Student: The target is endoribonuclease YbeY: MDVENDRPPRRGAAGERNSGTMIYPALPATEVLVVAECWRAEAGAEAIIHRAVETAAGMVDTDTGDAELAIMLTDDAGIRTLNANWRGIDKPTNVLSFPALQPTGAPSPDDAPRMLGDIAIAYETLRREACDEHKPFDHHLSHLTIHGFLHLIGYDHETDEEAGEMENLERKILARLGIPDPYAPQERMA

The starting binder is: RRKIYGIPDSPEAMLEMFEEMLEDVEEEEREAGRSTKSSEIGKKALEAFVKANREFVERLRRRR

Predicted structure:
Amino acid sequence: MDVENDRPPRRGAAGERNSGTMIYPALPATEVLVVAECWRAEAGAEAIIHRAVETAAGMVDTDTGDAELAIMLTDDAGIRTLNANWRGIDKPTNVLSFPALQPTGAPSPDDAPRMLGDIAIAYETLRREACDEHKPFDHHLSHLTIHGFLHLIGYDHETDEEAGEMENLERKILARLGIPDPYAPQERMA
Amino acid sequence: RRKIYGIPDSPEAMLEMFEEMLEDVEEEEREAGRSTKSSEIGKKALEAFVKANREFVERLRRRR
């Protein structure tokens, strides 16, 4: 029995139709899969990933409220196997995205979950890139998470125009998180 | 030999894709006659995605 409902509220309830502010739907469900032991050194990584996805989902036009994704925290060896089988490239990389097409015109029940896809992130490459670029590990992890998420919802960087649009969105999302522009020129010799 | 996978068009297709990748790695180990530390790590990564995608498919089927 819910005693708060003895007096119905006027505002603040989710889904209110006449507020002056849009209320976004629920955020996507992210499952974080810690596969490689090296991630034990990064106790805050799951929280960083969840915050990055939630922030990105709140800033994109695509409705992801009923969607799910998985993010795997692996190492260079694990991602090398995925890369070899997915892209035919037997080398590590920093992040891989496995997007799932959403069927159009074939409705599922309104309460059916949707799959965005899966993301894999490699620890050693991530750590090395953060060190080489003189940025906090957490900032780089947030960036790769956001980058992978945008791929799952259809952003790409095949053309200069696509790359510019994706990078601009990444900058805006990262700025919301208090993270400096990762695409800024490197003029550090002064 | 590399396989070229199209983007999966359903949760079941996504699960099948990862299951096939795992089978390919296991076949490569059999042909080589031994597993390596690297191949074991790669199998563990694929097994994690198989498990996550299988759990999603099972939830979807329960909604029917």
């Amino acid at each position: 029995m819910d005693v708060e409902n003895d007096r119905p509220p006027r505002r603040g309830a989710a889904g209110e139709r006449n507020s002056g502010t849009m209320i976004y739907p629920a955020l996507p469900a992210t499952e974080v899969l810690v596969v490689a032991e090296c991630w034990r050194a990064e106790a805050g990584a799951e929280a960083i990933i969840h915050r990055a996805v939630e922030t990105a989902a709140g800033m994109v036009d695509t409705d992801t409220g009923d969607a799910e994704l998985a993010i795997m925290l692996t190492d260079d060896a694990g991602i090398r196997t995925l890369n070899a089988n997915w892209r035919g490239i037997d080398k590590p990389t920093n992040v891989l995205s496995f997007p799932a097409l959403q069927p159009t015109g074939a409705p599922s029940p309104d309460d059916a979950p949707r799959m965005l896809g899966d993301i894999a992130i490699a620890y050693e490459t991530l750590r090395r890139e953060a060190c080489d670029e003189h940025k906090p590990f957490d900032h780089h992890l947030s960036h790769l998470t956001i980058h992978g998420f945008l791929h799952l919802i259809g952003y790409d960087h095949e053309t200069d125009e696509e790359a510019g649009e994706m990078e601009n969105l990444e900058r805006k999302i990262l700025a919301r998180l208090g993270i400096p522009d990762p695409y800024a020129p490197q003029e550090r010799m002064a | 030999r590399r396989k070229i996978y199209g983007i999966p068009d359903s949760p079941e297709a996504m699960l099948e894709m990862f299951e096939e990748m795992l089978e390919d790695v296991e076949e490569e180990e059999r042909e080589a006659g031994r597993s390596t530390k690297s191949s074991e790590i790669g199998k563990k990564a694929l097994e994690a995605f198989v498990k996550a995608n299988r759990e999603f498919v099972e939830r979807l089927r329960r909604r029917r």

Tutor: All structures and binding effects here are model predictions, not experimental findings.

Student: The first step changes the binder's phenylalanine 49 to isoleucine. Its ring lies against target Leu33, Met72, Leu82, Phe98, Asp118 and Ala120. Does the variant bind more tightly?

Tutor: No, far less tightly in the prediction, with no reliable placement on the target. Isoleucine probably cannot fill that broad, mostly hydrophobic pocket.

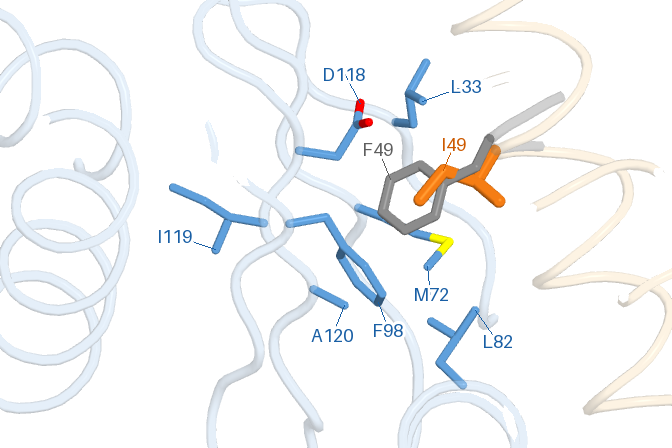
Phenylalanine 49 (old, gray) to isoleucine (new, orange), with target residues including Met72 and Phe98 in blue. Here and below, any dashes link polar atoms that lie close in one sampled model; the text counts only contacts that most of the models share.

Student: Would changing that phenylalanine to leucine disrupt binding?

Tutor: Yes, predicted binding is badly disrupted. Leucine keeps target Met72, Leu82 and Asp118 but misses the rest, suggesting that hydrophobicity needs the ring's reach.

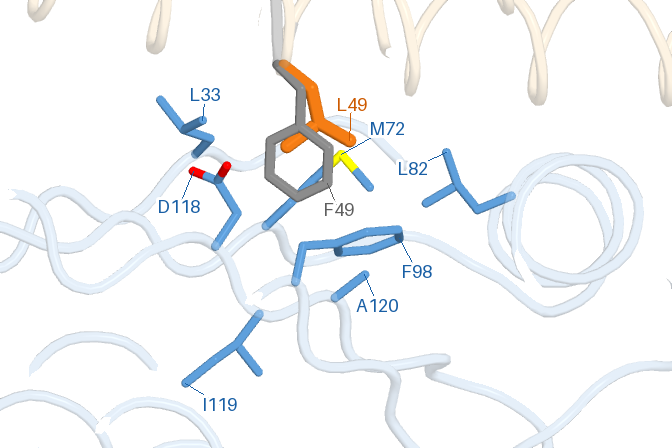
Phenylalanine 49 to leucine among target Leu33, Met72, Leu82 and Phe98.

Student: Serine 38 grazes target Ala77 and Thr81. Does changing it to tyrosine make the binder less effective?

Tutor: Yes, less effective, as modelled. Tyrosine rests against both and target Arg80, so the local contacts don't explain the decline.

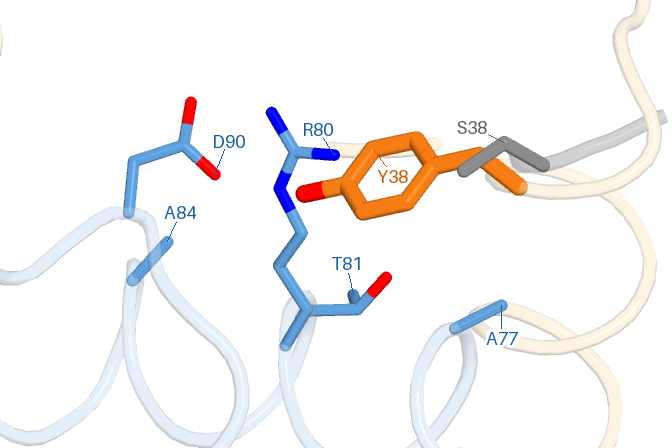
Serine 38 to tyrosine beside target Ala77, Arg80 and Thr81.

Student: Lysine 3 brushes target Asn85, and isoleucine 7 touches target Leu101. Is pairing lysine 3 to histidine with isoleucine 7 to glutamate bad news?

Tutor: No, good news: predicted binding rises, and this becomes the parent sequence for further changes. In the binder's loop, His3 meets target Trp86 while Glu7 retains the Leu101 contact. Ring packing may help, but neither change is tested alone.

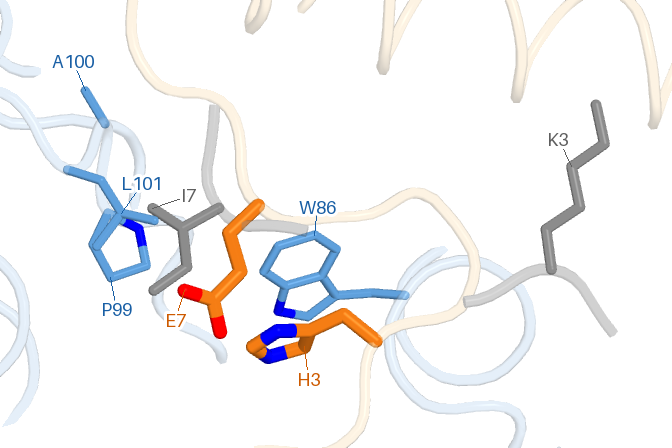
Lysine 3 to histidine and isoleucine 7 to glutamate near target Trp86 and Leu101.

Student: Alanine 45, in the second helix, touches target Met72. Does changing it to valine give tighter binding than the parent sequence?

Tutor: No, computed binding is weaker, although valine adds target Val35 and Leu82. Space here may be limited.

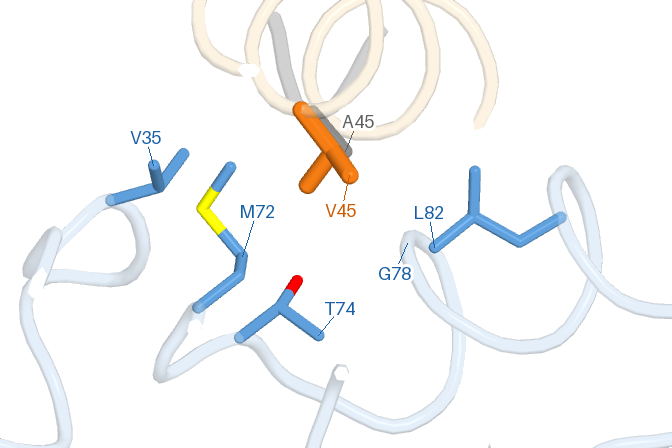
Alanine 45 to valine near target Val35, Met72 and Leu82.

Student: Asparagine 53 hydrogen-bonds to target Asp118. Would changing it to arginine disrupt binding?

Tutor: No, it enhances predicted binding and joins the parent sequence. Arginine forms a salt bridge with that aspartate and lies against target Met115, so its charge and length probably both help.

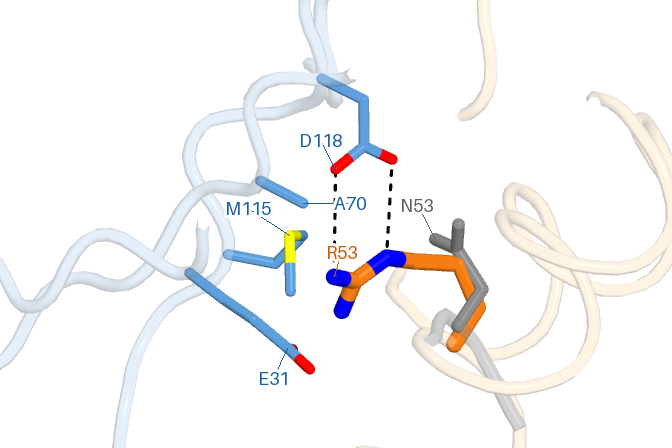
Asparagine 53 to arginine beside target Met115 and Asp118.

Student: Isoleucine 4 contacts target Asn85 and Gly88, with a backbone hydrogen bond to Trp86. Do isoleucine 4 to valine and arginine 53 to methionine together make the binder less effective?

Tutor: Yes, far less effective in the model, which finds no dependable binding position. Losing the salt bridge is a plausible cause, though valine may contribute.

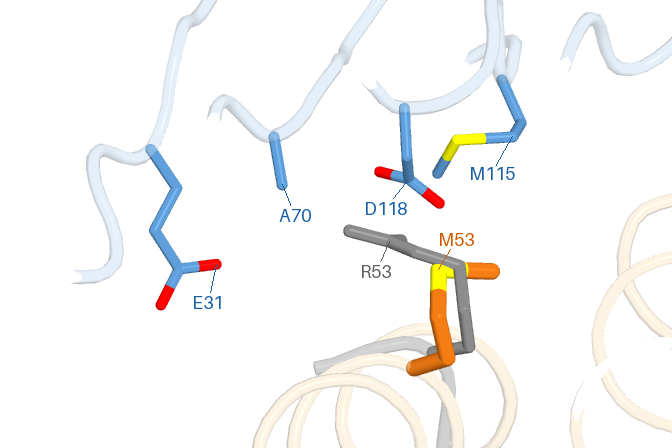
Arginine 53 to methionine, overlaid on the earlier pose, near target Met115 and Asp118.

Student: Phenylalanine 56 sits against target Glu68, Pro113, Arg114 and Met115. Arginine 63 touches target Pro113 and hydrogen-bonds to Asp111's backbone. Is changing both to leucine bad news?

Tutor: Yes, predicted binding suffers. Leu56 keeps only target Met115, and Leu63 touches only target Ala112. Either reduced packing or the lost hydrogen bond could be responsible.

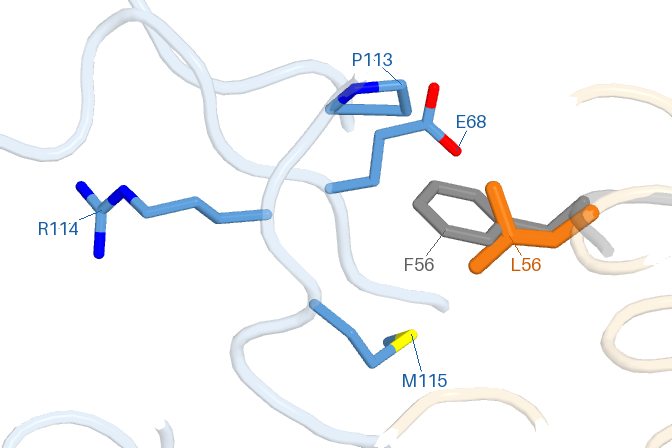
Phenylalanine 56 to leucine beside target Glu68, Pro113 and Met115.

Student: Phenylalanine 49 now touches target Leu33, Met72, Phe98 and Asp118. Does changing it to isoleucine tighten binding in this parent sequence?

Tutor: No, modelled binding is far weaker. The binder shifts, and isoleucine meets target Met72, Leu82 and Phe98. The intervening improvements apparently cannot replace the ring.

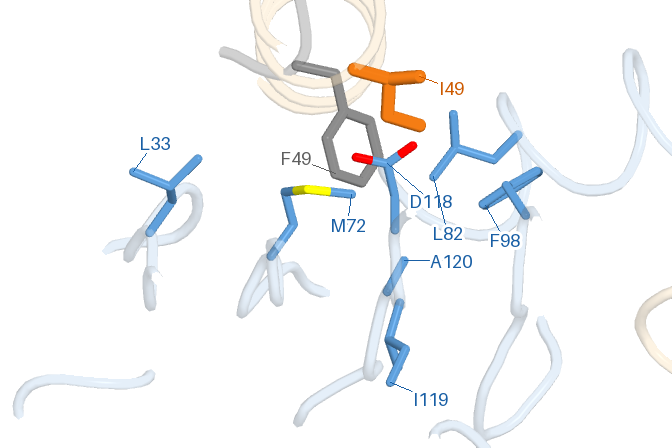
Phenylalanine 49 to isoleucine among target Met72, Leu82 and Phe98.

Student: Would phenylalanine 56 to aspartate, at that patch around target Glu68, disrupt binding?

Tutor: Yes, severely, the model predicts. The ring's packing disappears, and a negative charge lands near that glutamate, probably repelling it.

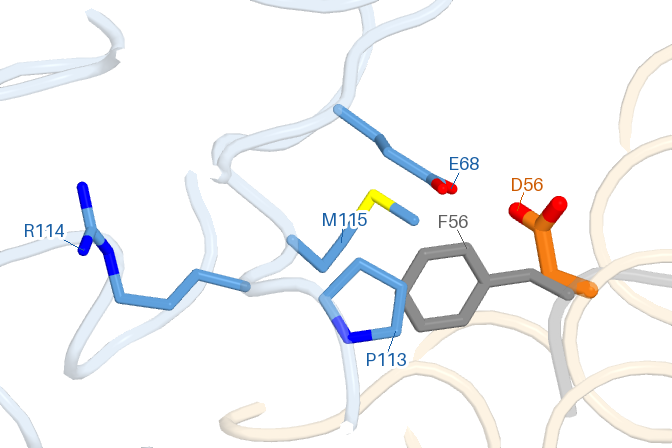
Phenylalanine 56 to aspartate near target Glu68 and Arg114.

Student: Phenylalanine 18, in the first helix, contacts target Phe98 and Asp118. Does changing it to methionine make the binder less effective?

Tutor: Yes, it is predicted to be far less effective, with no trustworthy bound arrangement. A flexible chain may substitute poorly for contact between aromatic rings.

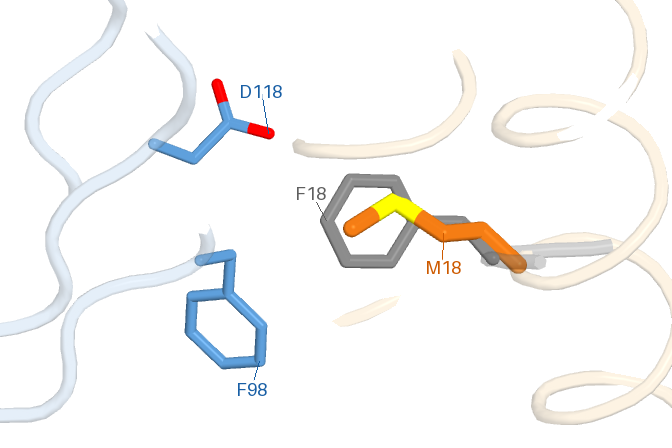
Phenylalanine 18 to methionine beside target Phe98 and Asp118.

Student: Arginine 59 forms a salt bridge with target Glu68. Is changing it to glutamate bad news?

Tutor: No, the prediction is roughly neutral, and the parent sequence stays. Glutamate makes no lasting target contact, so this bridge seems dispensable.

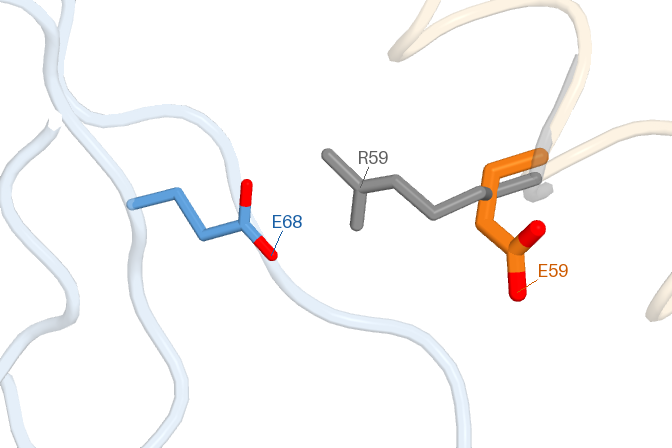
Arginine 59 to glutamate near target Glu68.

Student: Take histidine 3 to methionine with phenylalanine 56 to glycine, removing the rings at target Trp86 and the Met115 patch. Is binding tighter?

Tutor: No, it is expected to be far weaker. Met3 merely skims target Asn85, and Gly56 hardly reaches target Glu68 and Met115. This fits the earlier losses at binder position 56, though both changes may matter.

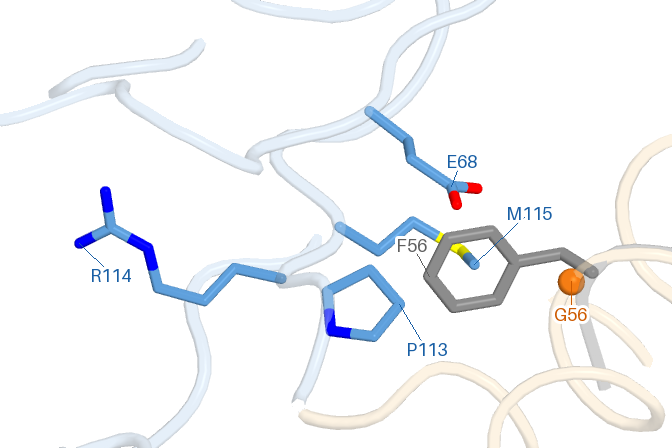
Phenylalanine 56 to glycine beside target Glu68 and Met115.

Student: Leucine 46 touches target Leu82, and arginine 53 pairs with target Asp118. Would leucine 46 to asparagine plus arginine 53 to serine disrupt binding?

Tutor: Yes, computed binding falls sharply, and no convincing complex emerges. The pair presumably sacrifices both hydrophobic packing and a salt bridge, whose costs can't be separated.

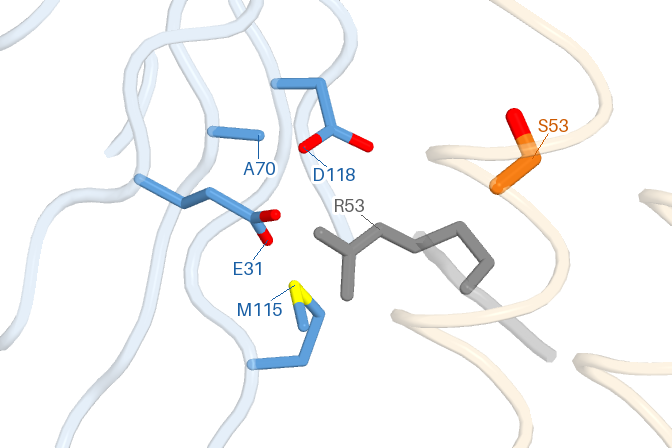
Arginine 53 to serine, overlaid on the earlier pose, near target Met115 and Asp118.

Student: Does phenylalanine 56 to tryptophan, against target Glu68 and the Pro113 to Met115 loop, make the binder less effective?

Tutor: Yes, far less effective, as predicted. Tryptophan retains only target Glu68, suggesting that the larger ring cannot settle against the loop.

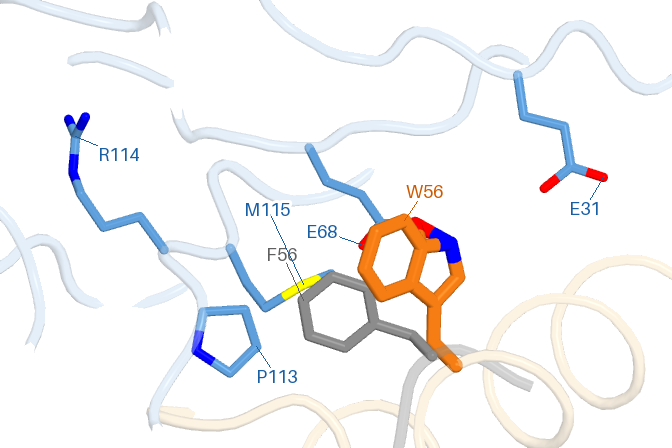
Phenylalanine 56 to tryptophan near target Glu68, Pro113 and Met115.

Student: Isoleucine 41 rests on target Asp75, Ala77 and Gly78. Is changing it to tyrosine bad news?

Tutor: No, predicted binding is about the same, and the change isn't kept. Tyrosine still touches the first two, so this spot seems tolerant.

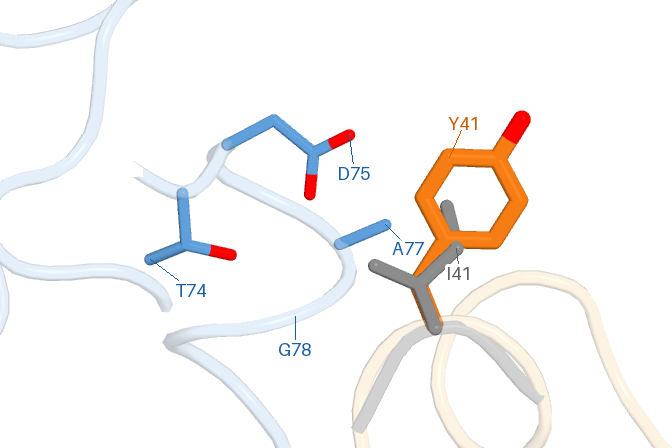
Isoleucine 41 to tyrosine beside target Asp75, Ala77 and Gly78.

Student: Serine 38 now hydrogen-bonds to target Ala77 and Thr81, while phenylalanine 18 touches target Phe98 and Asp118. Do phenylalanine 18 to tyrosine and serine 38 to valine together tighten binding?

Tutor: Yes, modelled binding is tighter, and both enter the parent sequence. Tyr18 keeps target Phe98 and hydrogen-bonds to Asp118, whereas Val38 only grazes the target. The new hydroxyl is a plausible contributor, but neither change is isolated.

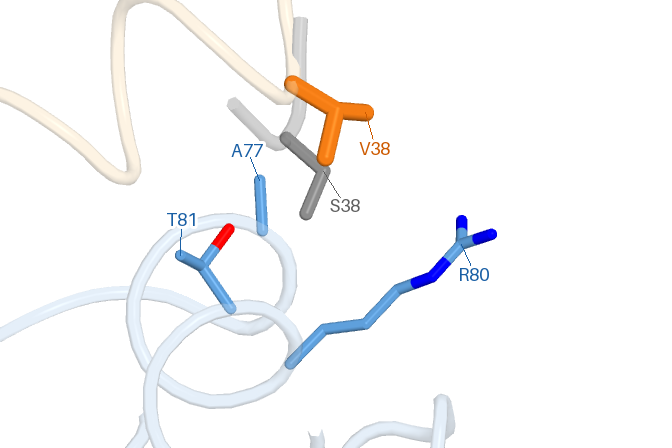
Serine 38 to valine near target Ala77, Arg80 and Thr81.

Student: Valine 25 lightly touches target Thr81 and Asn85, and alanine 45 sits on target Met72. Would valine 25 to asparagine plus alanine 45 to leucine disrupt binding?

Tutor: Yes, predicted binding is heavily disrupted. Asn25 has no stable target contact. Leu45 adds target Val35, Thr74, Gly78 and Leu82, but binder Phe49 loses target Leu33 and Phe98. Extra bulk may dislodge that ring, though asparagine could share the blame.

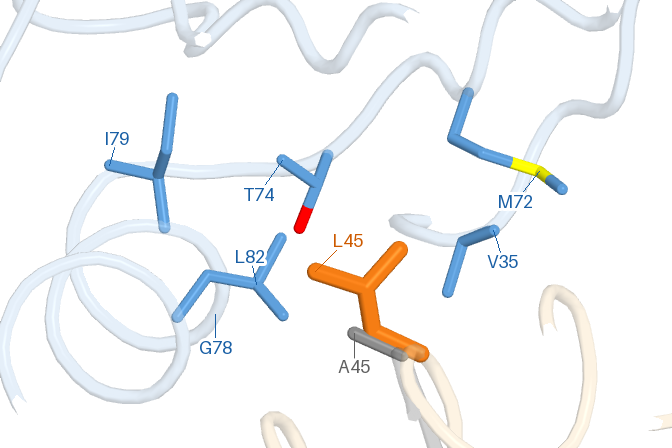
Alanine 45 to leucine among target Val35, Met72, Thr74 and Leu82.

Student: Which design comes out best overall?

Tutor: The one carrying His3, Glu7, Tyr18, Val38 and Arg53, predicted to bind far better than the start: RRHIYGEPDSPEAMLEMYEEMLEDVEEEEREAGRSTKVSEIGKKALEAFVKARREFVERLRRRR

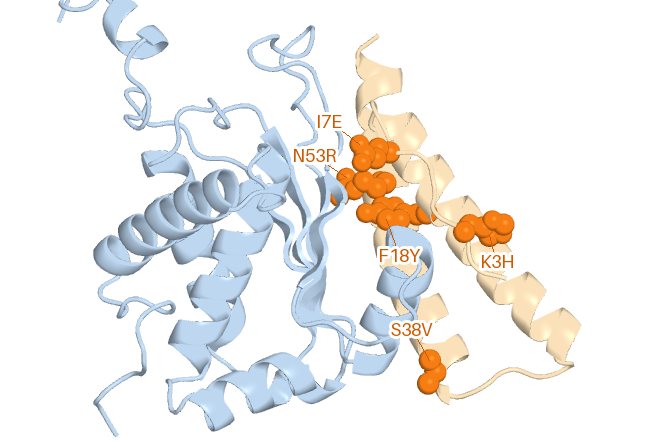
The final complex, with the target pale blue, the binder pale orange and side chains that differ from the start as orange spheres.

Student: So what does this target want from a binder?

Tutor: The predictions favor three well-fitted binder rings: Phe49 in the pocket around target Met72 and Phe98, Phe56 against the target's Pro113 to Met115 loop, and tyrosine or phenylalanine at 18 beside target Phe98. They also favor polar partners for target Asp118, namely arginine at 53 and possibly the Tyr18 hydroxyl. Binder Met14, Met17, Met21 and Leu46 supply the surrounding hydrophobic packing, while positions 41 and 59 look more forgiving.

They disfavor aliphatic replacements at 49, methionine at 18, tyrosine at 38, anything bulkier than alanine tried at 45, and smaller, acidic or oversized side chains at 56. Preserving the fit of those three rings appears to matter more than adding contacts.